The surface this nanobody covers is mostly helical, with a charged stretch beside a hydrophobic patch and short strands along the edge. It belongs to a primase-like DNA-binding domain-containing protein from Listeria. Nothing here has been made or tested: structures and outcomes alike are computed.

Target: GLGMPKAVEKASSEYKSEMDVITAFIEDCCDVGEKQEVDVKVLYETYREWAKDNGQYLMSNTKFGKELGLKFEKKKTNSRRKYIGVALNKEYFKINMNF

Starting nanobody: QVQLQESGGGLVQAGGSLRLSCAASGSLDYILAMGWYRQAPGKLRELVAAIPINGDTLYADSVKGRFTISRDNAKNTVYLQMNSLKAEDTAVYYCNALRILDGRPTDYWGQGTQVTVSS

Here is the predicted structure of the unmutated complex.
Amino acid sequence: GLGMPKAVEKASSEYKSEMDVITAFIEDCCDVGEKQEVDVKVLYETYREWAKDNGQYLMSNTKFGKELGLKFEKKKTNSRRKYIGVALNKEYFKINMNF
Amino acid sequence: QVQLQESGGGLVQAGGSLRLSCAASGSLDYILAMGWYRQAPGKLRELVAAIPINGDTLYADSVKGRFTISRDNAKNTVYLQMNSLKAEDTAVYYCNALRILDGRPTDYWGQGTQVTVSS
């Protein structure tokens, strides 16, 4: 059988690891749904907080935006860019507002 | 960087109503939520109601059905409509904005407005 070249294996493994982090963030902090939305800037900063708090890989704004854009459409309304289909969940707000 | 100006407090008889307003100015990007907290003498400050920038409003159990939080995005203003007021609602009410930047949440507070409910 043919194994993948080392460069392809490394790139594939790195990509899969980054997607695992994004999946974990969404599972922990977000609700996914047709009518959900969230500001692009707010979601990235929330991801940064979460990644630092959980010892997770901290990707750049550009890379995060590219990866999230593959999953969720970005729209601009009133000079604000938003992801459509995802929002921060109620539990996130309960914790951060001491409910 | 975020300035919050409350208004609408005062003296009201039990069963009455008041509407608090909080006008926000300054660096309004990265706001996660705005809300109202209150502090009565000898008690800890407590959250009354919150309105996330995206998502459902939240209320303390003690005010559900009596208070309504709302937002006017055009005016960058958050309101707290307080109905069926009770003596127990007497407190200083503080507007709060929760902002996140550089992965760090930060609270901003107004000066507070006194609400006094007489029997």

Numbering runs sequentially along each chain, with no antibody scheme. Each candidate mutates the best design so far and is compared with it.

Before we order N96D with L101S, do they hurt predicted binding?

Result: Yes, badly. Originally these CDR3 residues only graze target M97 and E45, respectively. The candidate has no reliable pose, which such light contacts do not explain.

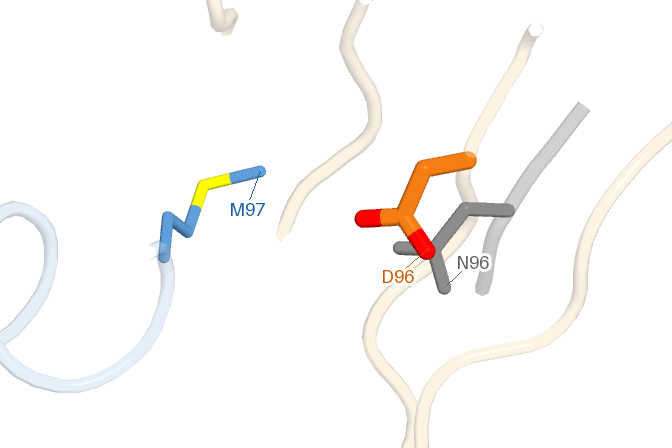
N96D near target M97, with the old side chain gray, the new one orange and the target blue. Throughout, dashed lines are the polar contacts of just the one model drawn; the text counts only contacts that most of the models share.

Categorise N96I with L101N: is the predicted effect affinity-enhancing, affinity-reducing or neutral?

Result: Strongly affinity-reducing. Again the model cannot place the binder. Perhaps one of these positions supports the loop's shape, but both change together, so neither is singled out.

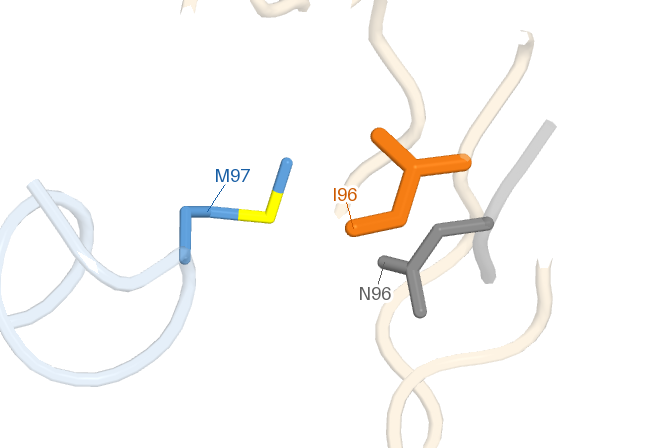
N96I near target M97.

Is the L58D, P105L candidate predicted to be the better binder?

Result: No, comparable, so we keep the starting design. In CDR2, L58 lies against target K90, F93 and F99, while aspartate keeps only F99. In CDR3, leucine retains proline's contact with target E49 and adds N96. Loss and gain may cancel.

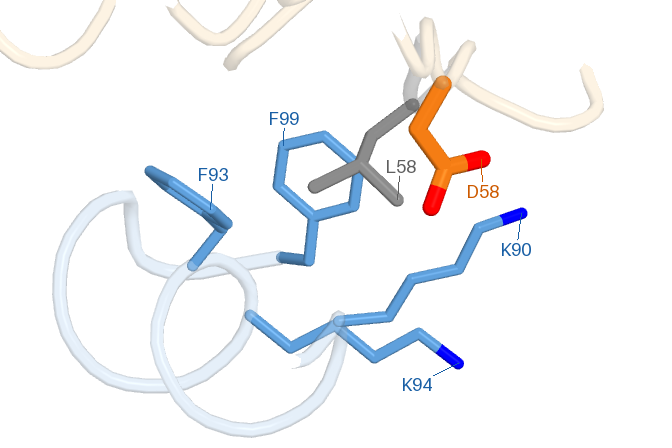
L58D with target K90, F93, K94 and F99.

Would P52L with D102G make modelled binding worse or better?

Result: Much worse, with no dependable pose. Originally CDR2's P52 rests on target F93, and CDR3's D102 forms a salt bridge with target R48 and backbone hydrogen bonds to E45 and K52. Losing that charge, or loosening both loops, could contribute.

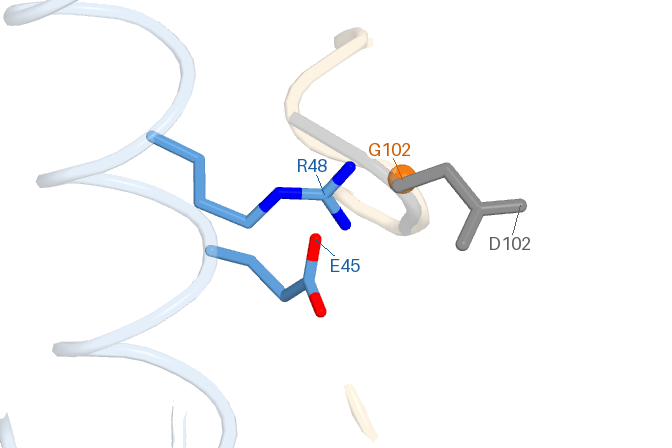
D102G with target E45 and R48.

Should we expect L32F with L98G to hurt binding?

Result: Yes, severely. CDR1's L32 sits against target V42 and Y92, and CDR3's L98 against target N96. Adding bulk at one while stripping the other may spoil the fit; no convincing complex emerges.

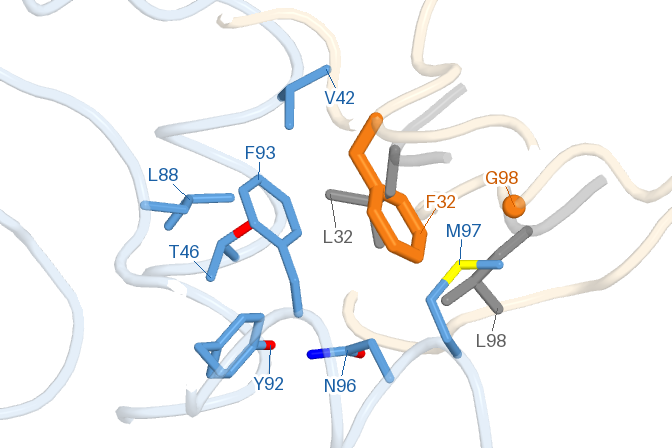
L32F and L98G among target V42, Y92, F93, N96 and M97.

How would you categorise the predicted effect of D29H with G103A?

Result: Strongly affinity-reducing, with the pose unresolved. Histidine removes the CDR1 charge that pairs with target K41. Alanine may constrain CDR3 where glycine's backbone hydrogen-bonds to target E45.

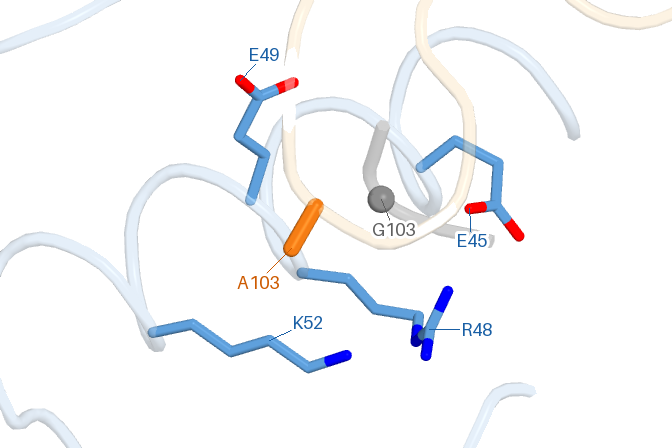
G103A with target E45, R48, E49 and K52.

Is I53T with G103D predicted to bind better?

Result: No, worse. CDR2's I53 brushes target D39, whereas threonine finds no lasting partner. D103 keeps the backbone bond to target E45, lies against R48 and E49, and forms a salt bridge with K52. However, binder D102 loses its bonds to target R48 and K52, and binder L98 leaves target N96. The new charge may merely compete with its neighbour.

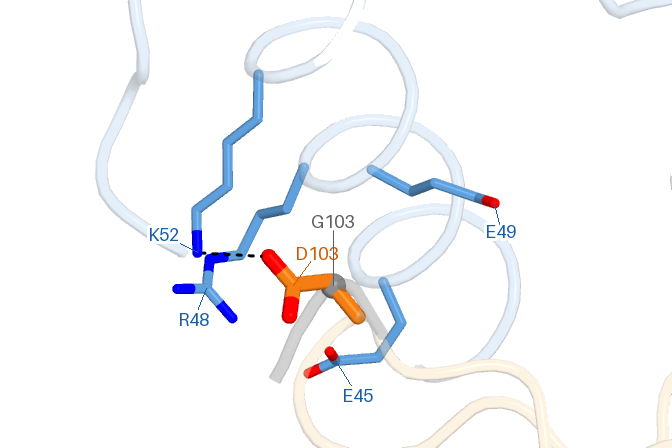
G103D with target E45, R48, E49 and K52.

Would L28T with P105T make computed binding worse or better?

Result: Better, and both mutations carry forward. CDR1's L28 skims target R80, while T28 has no steady contact. Where P105 presses on target E49, threonine only grazes E49, Y92 and N96. Binder N54 gains a hydrogen bond to target E37, and binder L98 loses target N96. These contacts do not clearly explain the improvement.

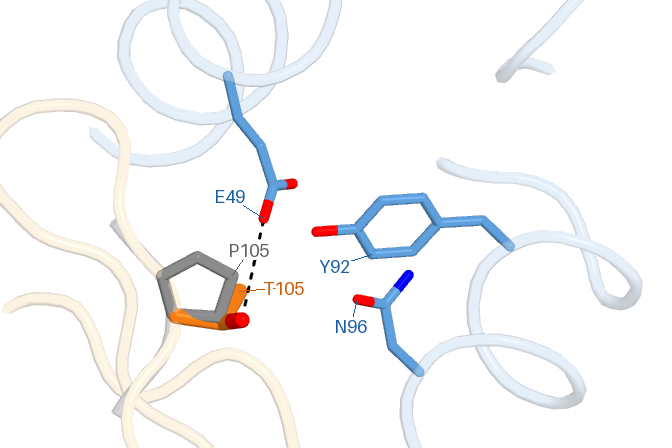
P105T with target E49, Y92 and N96.

Before we order P52M with I53Y, do they hurt predicted binding?

Result: No, they help, and both join the best design so far. Methionine keeps proline's contact with target F93 and adds K90. Where isoleucine only brushes target D39 and R80, tyrosine lies against V38, L88 and F93 and hydrogen-bonds to the backbone of E37 and L88. A ring with a polar tip plausibly suits this hydrophobic spot edged by exposed backbone.

Binder D56 and T57 also engage target K90, and binder T105 gains a backbone bond to target E49, although binder N54 lets go of target E37 and V38. The credit belongs to the pair.

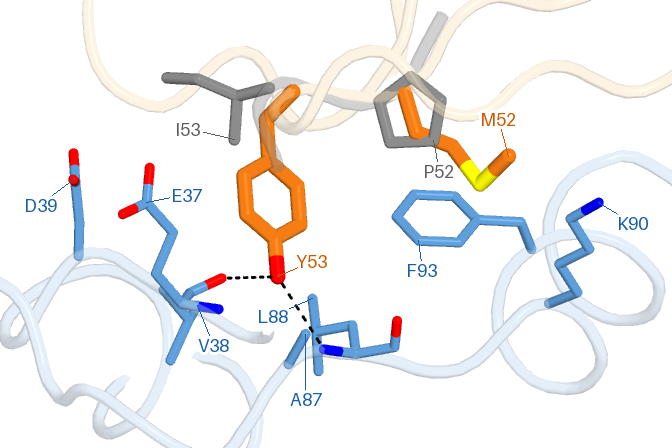
I53Y and P52M with target E37, V38, L88, K90 and F93.

Categorise Y30L with G103N: what is the predicted effect on affinity?

Result: Affinity-reducing. In CDR1, leucine covers target K41 and V42, as tyrosine does. N103 keeps the backbone bond to target E45, adds hydrogen bonds to E45 and K52, and touches R48. The contacts leave the decline unexplained.

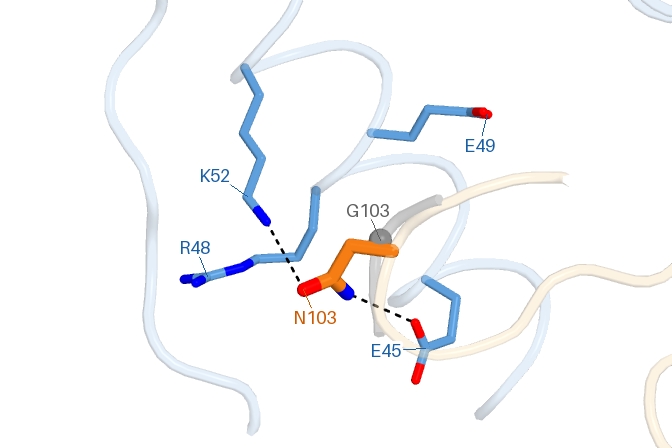
G103N with target E45, R48, E49 and K52.

Is Y30E with I100W predicted to be the better binder?

Result: No, far worse. Glutamate abandons target K41 and V42 and just reaches R80. CDR3's I100 nestles against target E45, T46 and E49, but tryptophan lies on K41, V42 and E45 instead. Binder D102 and G103 lose their backbone bonds to target E45, suggesting that the bulky ring displaces the loop.

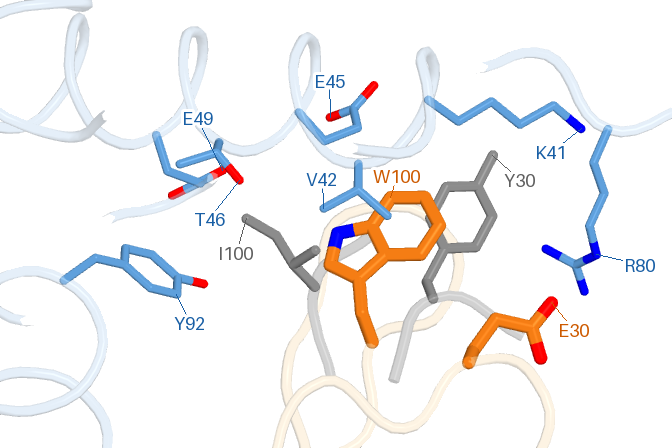
I100W and Y30E with target K41, V42, E45, T46, E49 and R80.

Would A50D with G103L make modelled binding worse or better?

Result: Much worse, with no trustworthy pose. CDR2's A50 touches target M97, a hydrophobic neighbour that probably suits a charge poorly. Leucine meanwhile replaces the flexible glycine bonded to target E45.

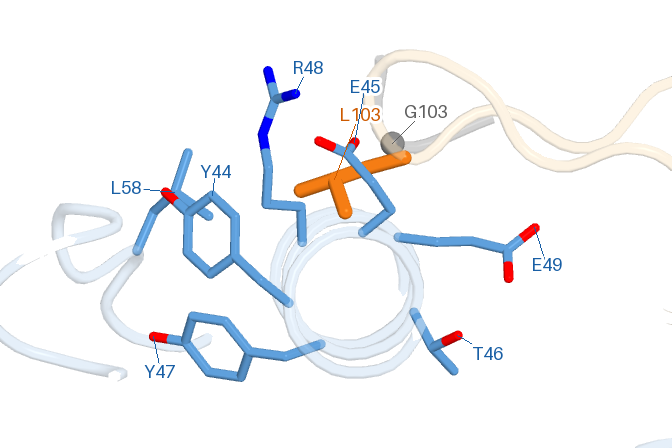
G103L, laid onto the earlier design's pose, with target E45, R48 and E49.

Should we expect Y53H with D102G to hurt binding?

Result: Yes, it suffers. Histidine keeps tyrosine's packing and backbone partner, target E37, but misses the bond to L88, perhaps because it is shorter. G102 retains the backbone bond to target E45 and removes a repulsive charge beside it, yet binder T105 loses its bond to target E49.

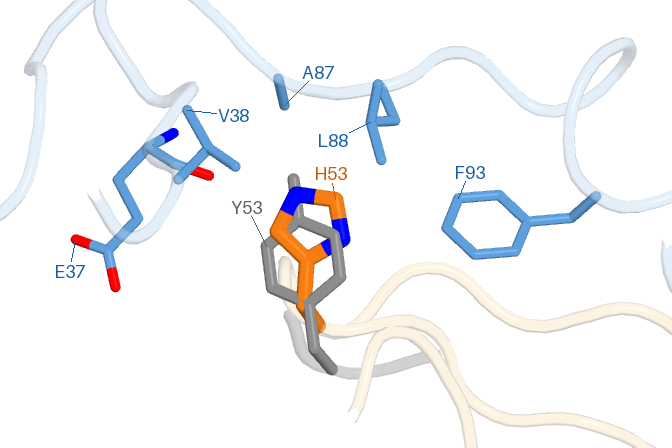
Y53H with target E37, V38, A87, L88 and F93.

Where do L32I and Y53K fall: predicted enhancing, reducing or neutral?

Result: Strongly affinity-reducing. Isoleucine preserves leucine's contacts with target V42, Y92 and F93. Lysine gives up tyrosine's packing and hydrogen bonds and sits near the like charge of target R80, making it the likelier cause.

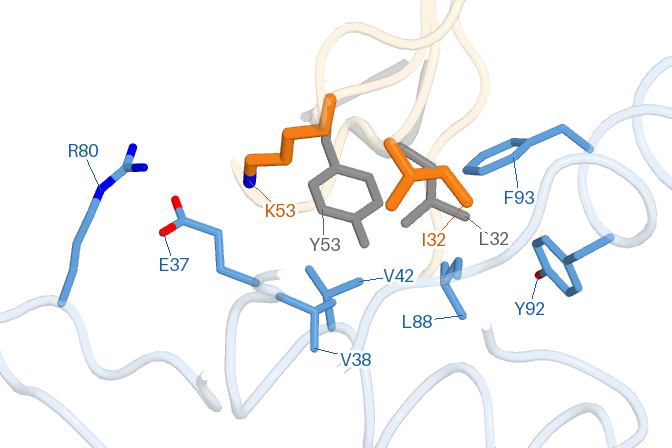
L32I and Y53K with target E37, V38, V42, R80, L88, Y92 and F93.

Is L32Y with Y53R predicted to bind better?

Result: No, far worse, and the pose is uncertain. Tyrosine may crowd leucine's place against target V42, Y92 and F93, while arginine brings charge to the hydrophobic spot by V38 and L88.

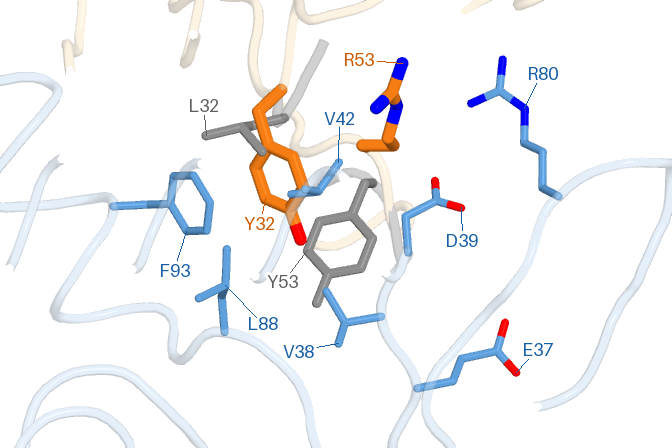
Y53R and L32Y with target V38, V42, R80, L88 and F93.

Would Y53D with I100V make computed binding worse or better?

Result: Much worse. Aspartate trades all of tyrosine's contacts for a hydrogen bond to the backbone of target D39. Valine keeps target E45 and adds V42, but loses T46 and E49. Both smaller side chains probably leave useful surface uncovered.

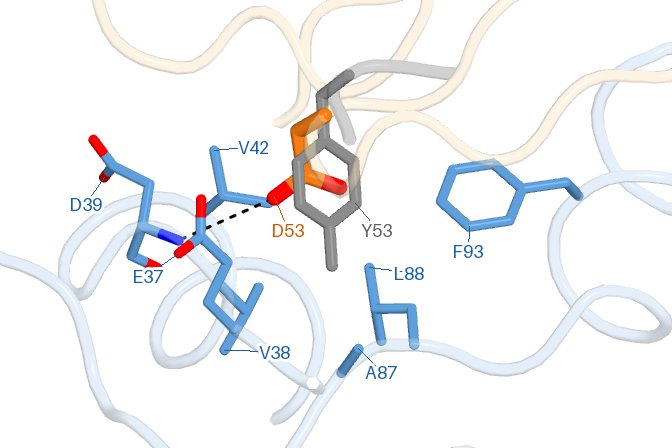
Y53D with target E37, V38, D39, L88 and F93.

Before we order A33I with M52Y, do they hurt predicted binding?

Result: Yes, greatly. CDR1's A33 fits against target F93 and M97, but isoleucine meets I95 instead. Y52 keeps target K90 while also swapping F93 for I95. The binder shifts, and its framework loses the Y37 bond to target M97 and the L47 contact with target F99. Extra bulk seems to push it out of register.

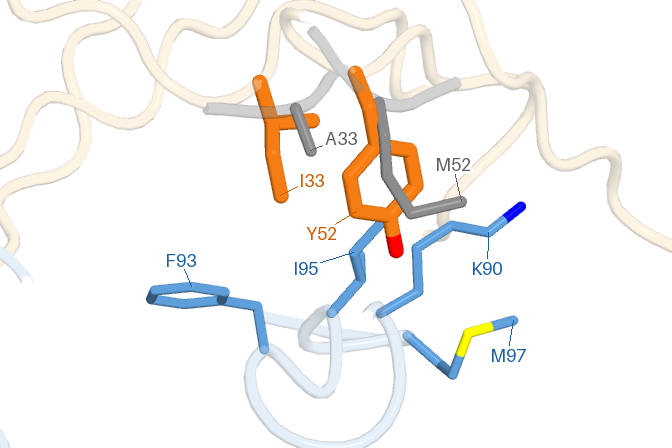
M52Y and A33I with target K90, F93, I95 and M97.

Categorise Y59T with G103Y: what does the model predict for affinity?

Result: Affinity-reducing. CDR2 position 59 grazes target F99 either way. Y103 keeps the backbone bond to target E45 and adds contact with R48, E49 and K52, so the contacts give no clear reason.

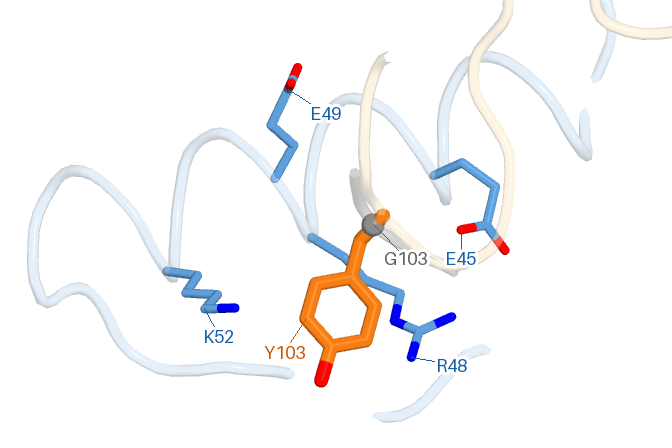
G103Y with target E45, R48, E49 and K52.

The best design overall carries L28T, P52M, I53Y and P105T. It is predicted to bind far better than the start, with a confidently modelled interface.

Final nanobody: QVQLQESGGGLVQAGGSLRLSCAASGSTDYILAMGWYRQAPGKLRELVAAIMYNGDTLYADSVKGRFTISRDNAKNTVYLQMNSLKAEDTAVYYCNALRILDGRTTDYWGQGTQVTVSS

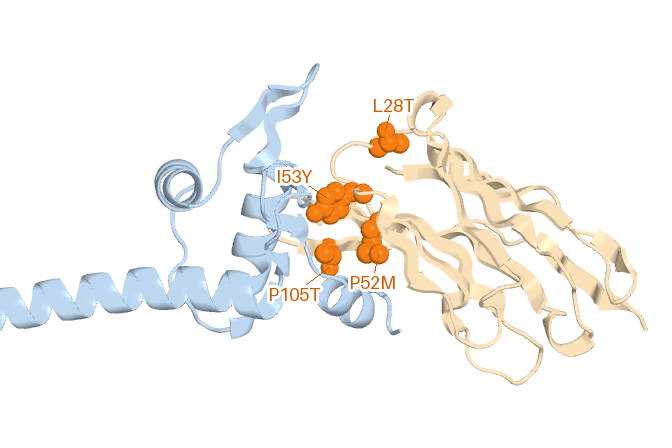
The final complex, target pale blue and binder pale orange, with side chains that differ from the start as orange spheres.

What does this target want? The predictions favor close hydrophobic cover of its F93 and M97, with small A33 and A50, medium-sized L32 and flexible M52 on the binder. Framework Y37 bonds to the backbone of target M97, and binder L47 covers target M97 and F99. Binder position 53 does best with tyrosine, which combines packing with hydrogen bonds to the backbone of target E37 and L88.

Along the charged helix, they favor binder Y30 against target K41 and V42, binder I100 against target E45, T46 and E49, and hydrogen bonds from binder D102, G103 and T105 to target E45 and E49.

They disfavor charge at binder positions 50 and 53, extra bulk at 32, 33 and 100, and disturbing binder N96 and L101 together. Every candidate replacing G103 fares worse, even with added contacts. Because all mutations come in pairs, these preferences for individual positions remain inferences.